Designing an antibody Fv against a strand surface of NapD

A binder that lies across beta strands has to cover exposed hydrophobic side chains while accommodating the charges and backbone groups among them, which would otherwise be satisfied by water. This site on the chaperone NapD, from Gammaproteobacteria, poses that problem with a mix of aliphatic, aromatic and acidic residues beside an acidic tail. All structures and binding effects described here are computed, not measured at the bench.

The NapD sequence: MNICGILVHAKPTSFDAVRERLLSVDGIEIHGMSDEGRVVITLEEDDEDAMSDALHKVQTLEGVISASMIYHHNEDEV

The starting Fv: VH: QVQLQESGPGLVKPSQTLSLTCSFSGFSPGIGIGAAGWIRQPSGKGLEWLAHISKRGNTYYNPSLKSRLTISKDTSKNQVSLKITSVTAADTAVYFCARIDVKTGVFDSWGQGTLVTVSS VL: DIQMTQSTSSLSASVGDRVTITCRASQSVNALLNWYQQKPGKAVKLLIYWTFALQSGVPSRFSGSGSGTDYTLTISSLQQEDFATYFCQQSHSSPPTFGQGTKLEIK

Folding the sequences together gives this model.
């Protein structure tokens, strides 16, 4: 099981819509949203290929300006 | 709600080994300890991370103390233990155990701490 | 090791005040910055993780901000129970390291 933390930048005016779109991605948990358009999420996937595909999906969601990995580990390492 | 409780000797003489135990309780059935670590605080000072043990039992140590530390986990007793060898007065502190969230790596639940004094 | 500096060791404030506590890292910690509350004789409590994520059960008057090397914890309307010592901690690099703490005292 691979887990990564992702910092998402989104348009503040789209926050409700972006939250709903993020929650549609399997393995996503939202940890917080800030007033200036930042969202921190975790993404859990079985392997590195699935993780890469899910990150790409998050990066291309409507209303998402950017998404970058800030933290990555295998569950066994923590 | 998970709860953690430290236990330790209170007083240890210089050059001896300090042994600490963290007992976990309040789990839902079927849920184990997960990952856990030890943090200490000398009187009036900041917090210093000492060690942690992963969900699978991998061990990680503060490089500044690593040769003196041993962390271990007994899942049958729901306990995590820390040993510090060759103690000096500099090891006098309140010792905390903490649970580590396996998703985020943060210390999300702590015990109340136990004071250990190293004195002749 | 990444050094964490809280330049203010103590702060005096009154109930109802807006309080800001600062934390600086010796190098970028890429938003992997957490805040803890400590009261004497009690378990340390996680408040904020990853700059602005609020831990479950923590009141919404607590918030976090910052990026790179500079981070802040804000209490929007100080309550009696908020008088405590506050520590920042980075999760970017091993070993995890803590600031020296800021004690928030009643004025």
């Amino acid at each position: 099981m691979n887990i990564c933390g992702i910092l998402v930048h989104a348009k503040p005016t789209s926050f409700d819509a972006v939250r709903e779109r993020l929650l549609s991605v399997d393995g996503i948990e939202i940890h917080g949203m800030s007033d200036e358009g930042r969202v921190v999420i975790t993404l859990e996937e079985d392997d590195e290929d699935a993780m890469s595909d899910a990150l790409h999906k998050v990066q291309t969601l409507e209303g998402v300006i950017s998404a970058s990995m800030i933290y990555h580990h295998n569950e066994d390492e923590v | 709600q998970v709860q953690l409780q430290e236990s330790g000797p209170g007083l240890v003489k210089p050059s001896q080994t300090l042994s600490l135990t963290c007992s976990f309780s309040g789990f839902s059935p079927g849920i184990g300890i997960g990952a856990a670590g030890w943090i200490r605080q000398p009187s009036g000072k900041g917090l210093e991370w000492l060690a942690h043990i992963s969900k699978r039992g991998n061990t990680y140590y503060n490089p500044s103390l690593k040769s003196r530390l041993t962390i271990s986990k007994d899942t049958s007793k729901n306990q995590v233990s820390l040993k510090i060898t060759s103690v000096t007065a500099a090891d006098t502190a309140v010792y905390f155990c903490a649970r580590i969230d396996v998703k985020t790596g943060v210390f999300d639940s702590w015990g109340q701490g136990t004071l250990v004094t190293v004195s002749s | 090791d990444i050094q964490m500096t809280q330049s203010t060791s103590s702060l005096s404030a009154s109930v109802g005040d807006r309080v800001t506590i600062t934390c600086r890292a010796s190098q970028s910690v890429n938003a992997l910055l957490n805040w803890y509350q400590q009261k004497p004789g009690k378990a340390v409590k996680l408040l904020i993780y990853w700059t602005f994520a609020l831990q479950s059960g923590v009141p919404s008057r607590f918030s976090g901000s910052g990026s790179g090397t500079d981070y802040t914890l804000t209490i929007s309307s100080l309550q009696q129970e908020d008088f405590a010592t506050y520590f920042c901690q980075q999760s970017h690099s091993s070993p995890p390291t803590f600031g020296q703490g800021t004690k928030l005292e009643i004025k």

Numbering is sequential along each chain and follows no antibody scheme. Binder residues are marked VH or VL, and unmarked residues belong to NapD. Each step is made from, and compared with, the best design so far, called the reference.

Step 1 is VH T104F in CDR-H3, and predicted affinity is much lower. The threonine only grazes His31, Thr42 and Tyr71, and with phenylalanine the complex cannot be modelled reliably. A large ring may not fit here, though there are no new contacts to confirm that. The starting design remains the reference.

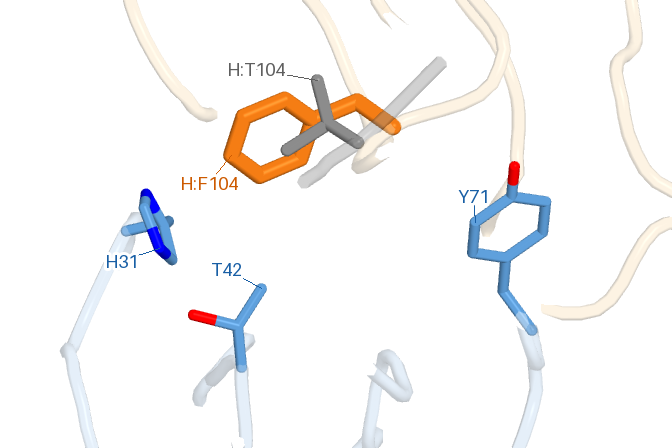
VH T104F near His31, Thr42 and Tyr71, with the old side chain in gray, the new one in orange and NapD residues in blue. The close-ups each come from a single predicted structure, whose polar contacts are dashed; some don't hold up in repeat predictions, and the text doesn't count them.

Step 2 pairs VH R56N in CDR-H2 with VL F52W in CDR-L2, giving lower predicted affinity. The asparagine trades arginine's salt bridge with Asp76 for a hydrogen bond to that residue's backbone. VL Phe52 lies against Leu7, Gly32, Met33, Ser34, Arg38, Val39 and Val40, whereas tryptophan keeps only Leu7, Arg38 and Val40. Hydrogen bonds from VH Ser54 to Asp76 and from VL Gly66 to Arg38 also disappear. The lost charge pair or a poorer ring fit could be responsible, and neither substitution is kept.

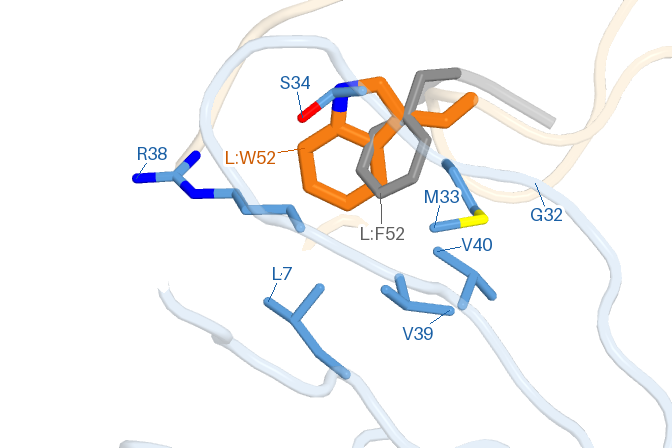
VL F52W beside Leu7, Gly32 to Ser34, and Arg38 to Val40.

With VH V102E in CDR-H3 and VL P95V in CDR-L3, step 3 has higher predicted affinity. The glutamate makes a backbone hydrogen bond to His73, just as valine does, and VL position 95 has no lasting contact with NapD in either form. The contacts do not explain the gain or show which substitution supplies it. Both enter the reference.

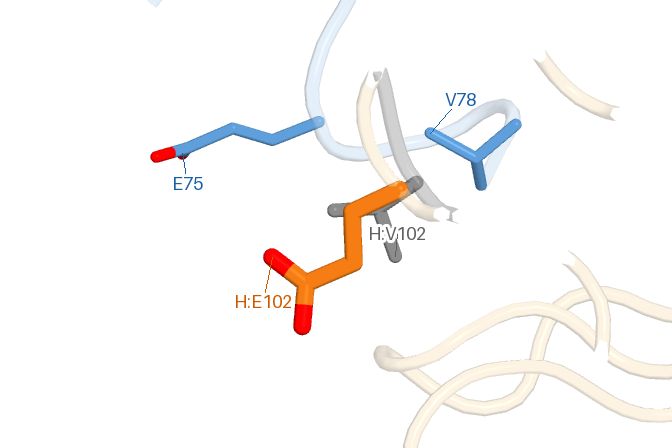
VH V102E with Glu75 and Val78 of NapD.

Step 4, VH D108A in CDR-H3, leaves predicted affinity essentially unchanged. Neither aspartate nor alanine touches the target consistently, so this charge seems to matter little for binding. The reference keeps the aspartate.

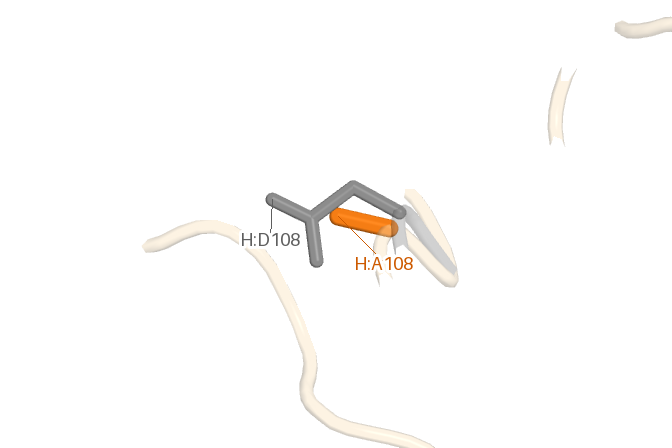
VH D108A, with no NapD residue near enough to show.

Step 5 introduces VH T104K and VH G105K, and predicted affinity is lower. The original residues only brush the target, while the lysines rest against His31 and Tyr71, respectively. VH Lys103 gains a backbone hydrogen bond to Tyr71, but VH Glu102 loses its bond to His73. The long, charged side chains may shift the loop or be costly to pull out of water. Both are dropped.

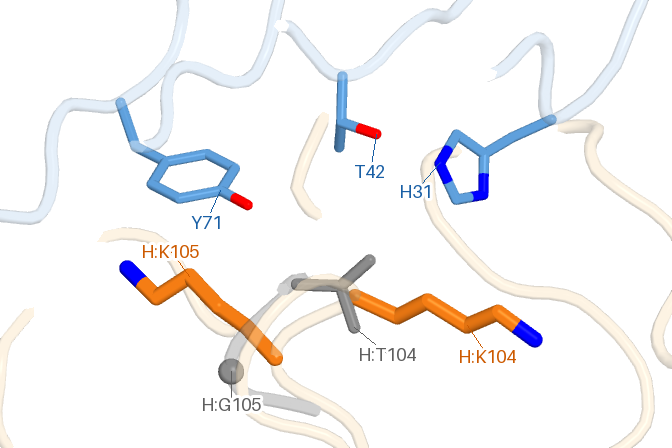
VH T104K and VH G105K near His31, Thr42 and Tyr71.

Step 6 combines VL L32T in CDR-L1 with VL S91N in CDR-L3. Predicted affinity is higher. Leucine contacts Ile70 and Tyr71, the smaller threonine keeps only Ile70, and VL position 91 has no steady contact before or after. Nearby, VH Glu102 moves its backbone hydrogen bond from His73 to Tyr71 while settling against His73, and VL Trp50 gains contact with Ile70. Less bulk beside Tyr71 may let the neighboring loops seat better, although the two substitutions cannot be separated. Both are carried forward.

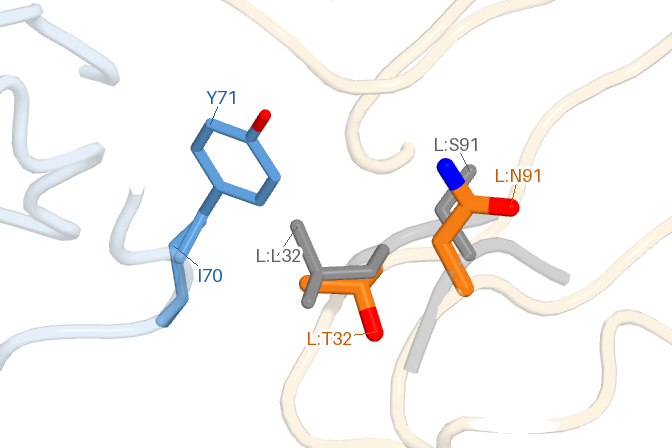
VL L32T and VL S91N with Ile70 and Tyr71.

For step 7, VH E102V with VL F52L, predicted affinity is lower. Valine preserves the contacts with Tyr71 and His73 and adds Val78. Leucine holds on to Gly32, Met33, Arg38 and Val40 but gives up Leu7, Ser34 and Val39. The salt bridge from VH Lys103 to Glu44 and a hydrogen bond from VL Ser65 to Glu36 are also lost. Thinner coverage of the phenylalanine's patch is one plausible cause, and the reference stands.

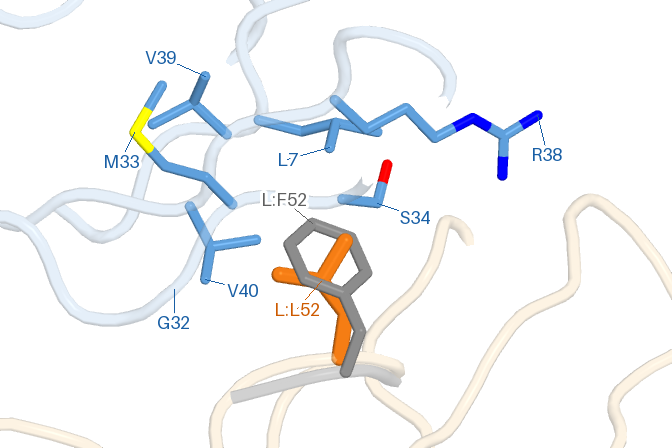
VL F52L among Leu7, Gly32 to Ser34, and Arg38 to Val40.

Step 8 makes VH N58D in CDR-H2 and VL Y49L in the framework, with much lower predicted affinity. The asparagine's hydrogen bond to the Glu77 backbone gives way to a marginal contact with Asp76, putting a negative charge beside an acidic stretch. Leucine still touches His31 but cannot make tyrosine's hydrogen bond to it. VH Glu102 also loses Tyr71 and His73, and new bonds from VH Arg56 to Asp76 and VL Asn30 to Ile70 evidently do not compensate. Either substitution could do the damage, and neither is retained.

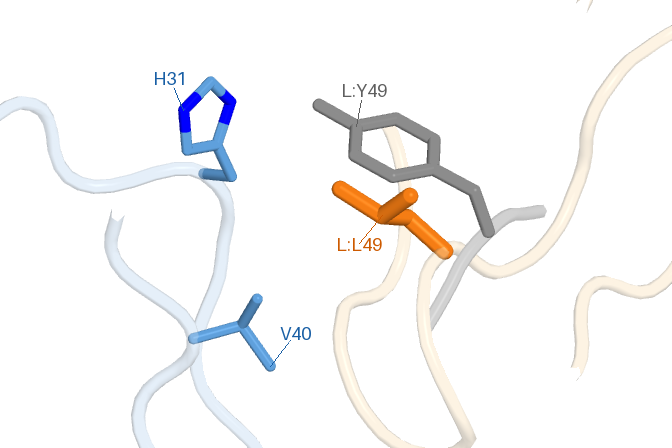
VL Y49L next to His31 and Val40.

Step 9 is VH T104I alone, and predicted affinity is higher. Threonine lightly touches His31 and Tyr71, and isoleucine does the same while also skimming Thr42. So small a contact change explains little by itself. Isoleucine keeps threonine's branch at the beta carbon but has no hydroxyl, which may suit a tight, partly buried spot. It joins the reference.

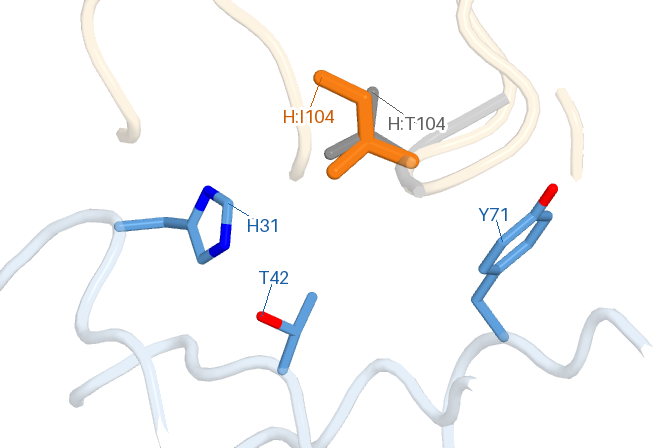
VH T104I facing His31, Thr42 and Tyr71.

VH E102F and VH K103L make up step 10, where predicted affinity is far lower. In the reference, the glutamate engages Tyr71 and His73, while the lysine lies along Ile3 and Thr42 and forms a salt bridge with Glu29. The variant has no dependable bound structure. Leucine cannot make that salt bridge, but the added ring could be at fault too. The pair is discarded.

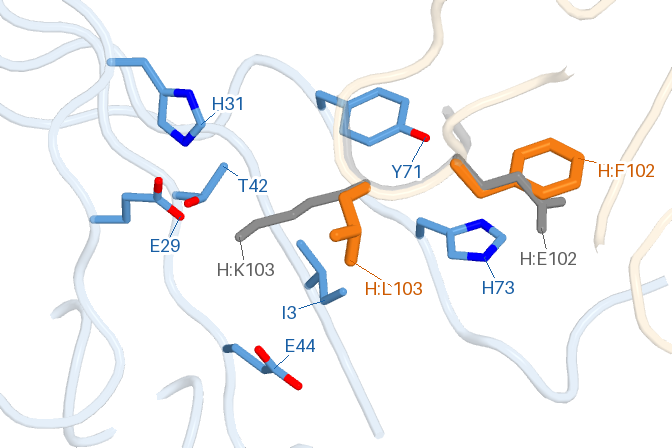
VH E102F and VH K103L with Ile3, Glu29, His31, Thr42, Glu44, Tyr71 and His73.

Step 11 joins VH E102P to the reversion VL T32L, and predicted affinity comes out much lower. The backbone hydrogen bond at VH position 102 returns from Tyr71 to His73, and leucine again touches Tyr71 as well as Ile70. This resembles the arrangement before step 6, and proline may also restrict the loop unfavorably. The reference is unchanged.

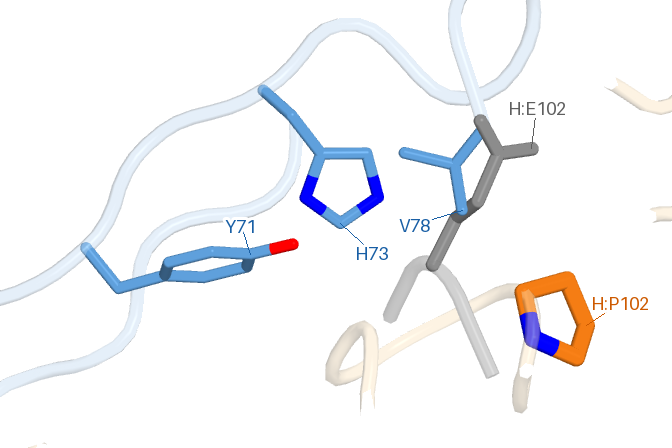
VH E102P near Tyr71, His73 and Val78.

In step 12, VH E102Q with VH I104F gives much lower predicted affinity. No trustworthy pose emerges to compare with the reference's contacts at His31, Thr42, Tyr71 and His73. Phenylalanine is the likelier cause, since it has the same effect alone in step 1, so little can be concluded about glutamine. Neither is adopted.

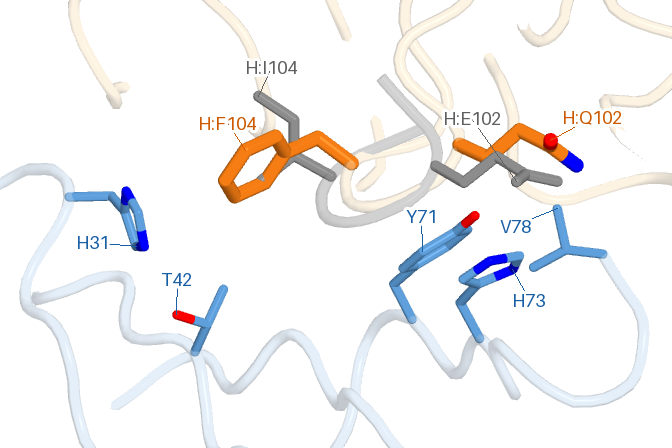
VH E102Q and VH I104F with His31, Thr42, Tyr71, His73 and Val78.

Step 13 is the single substitution VH I104L. Predicted affinity is much lower. Leucine sits firmly against His31, replacing isoleucine's light contacts across His31, Thr42 and Tyr71. Because the two residues are isomers, the result points to shape: moving the branch one carbon outward may crowd His31 or change the loop's preferred conformation. Isoleucine stays.

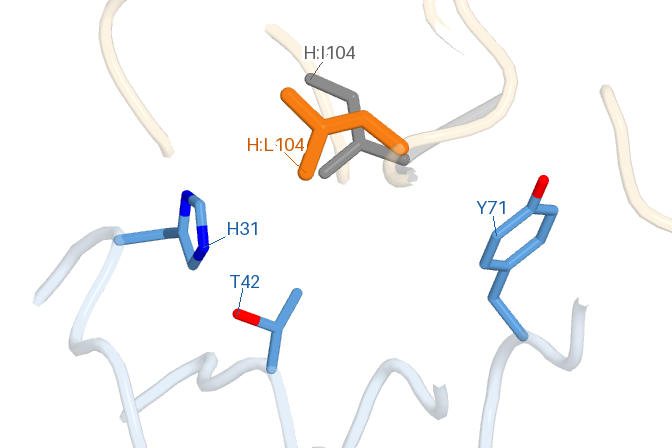
VH I104L beside His31, Thr42 and Tyr71.

Step 14 takes VH E102R together with VH I104L, and predicted affinity is far lower. Arginine forms a salt bridge with Glu44, and its backbone bond goes to His73 instead of Tyr71. Leucine presses on His31 and makes a backbone bond to Tyr71, while VH Ala35, VH Ser54 and VH Asn58 gain contacts with the tail. These additions apparently fail to offset the leucine penalty seen in step 13, and the reference holds.

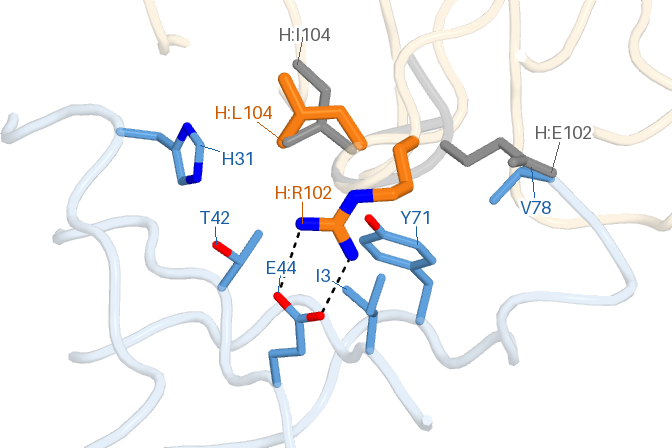
VH E102R and VH I104L, with the old binder overlaid on the new pose, near Ile3, His31, Thr42, Glu44, Tyr71 and Val78.

Step 15, VH E102R with the reversion VL N91S, yields lower predicted affinity. Arginine reaches Ile3 and pairs with Glu44, but its backbone bond again shifts from Tyr71 to His73, and VH Lys103 loses Ile3. Serine, like asparagine, only grazes Tyr71. The shifted CDR-H3 contacts may cost more than the gains are worth, even with another salt bridge from VH Arg56 to Glu75, though the serine could also contribute. Neither substitution is kept.

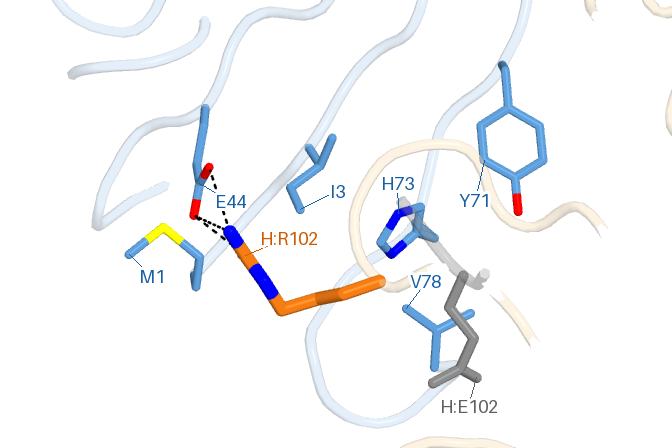
VH E102R with Met1, Ile3, Glu44, Tyr71, His73 and Val78.

The best design overall is the reference from step 9, whose predicted affinity is much higher than that of the starting Fv. It carries VH V102E, VH T104I, VL L32T, VL S91N and VL P95V.

Its sequence: VH: QVQLQESGPGLVKPSQTLSLTCSFSGFSPGIGIGAAGWIRQPSGKGLEWLAHISKRGNTYYNPSLKSRLTISKDTSKNQVSLKITSVTAADTAVYFCARIDEKIGVFDSWGQGTLVTVSS VL: DIQMTQSTSSLSASVGDRVTITCRASQSVNATLNWYQQKPGKAVKLLIYWTFALQSGVPSRFSGSGSGTDYTLTISSLQQEDFATYFCQQNHSSVPTFGQGTKLEIK

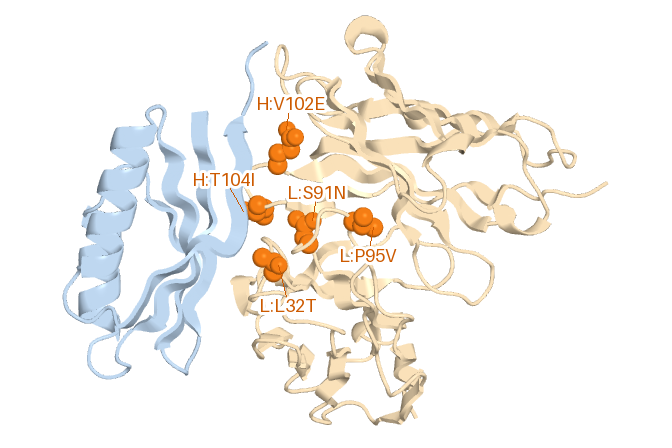
The final complex, with NapD in pale blue, the Fv in pale orange and side chains that differ from the start as orange spheres.

The predictions favor an aromatic core in and beside CDR-L2. VL Tyr49 hydrogen bonds to His31, VL Trp50 covers Gly5, His31, Val40, Thr42, Ile70 and Tyr71, and VL Phe52 fills the patch around Leu7, Met33 and Val40. Around this core, VH Lys103 supplies a positive charge for Glu29, VH Arg56 rests on Asp76 and Val78, and VL Gly66 makes a backbone bond to Arg38. Designs that replace VL Tyr49, VL Phe52, VH Arg56 or VH Lys103 all have lower predicted affinity, though each carries a second substitution.

The clearest preference is for a beta-branched side chain at VH position 104, with isoleucine ahead of threonine, and leucine and phenylalanine to be avoided. More tentatively, because they are only changed in pairs, the predictions favor a small threonine at VL position 32, asparagine at VL position 91, and glutamate at VH position 102 with its backbone bonded to Tyr71. They give no support to adding bulk or positive charge to CDR-H3 simply to reach more of this acidic target.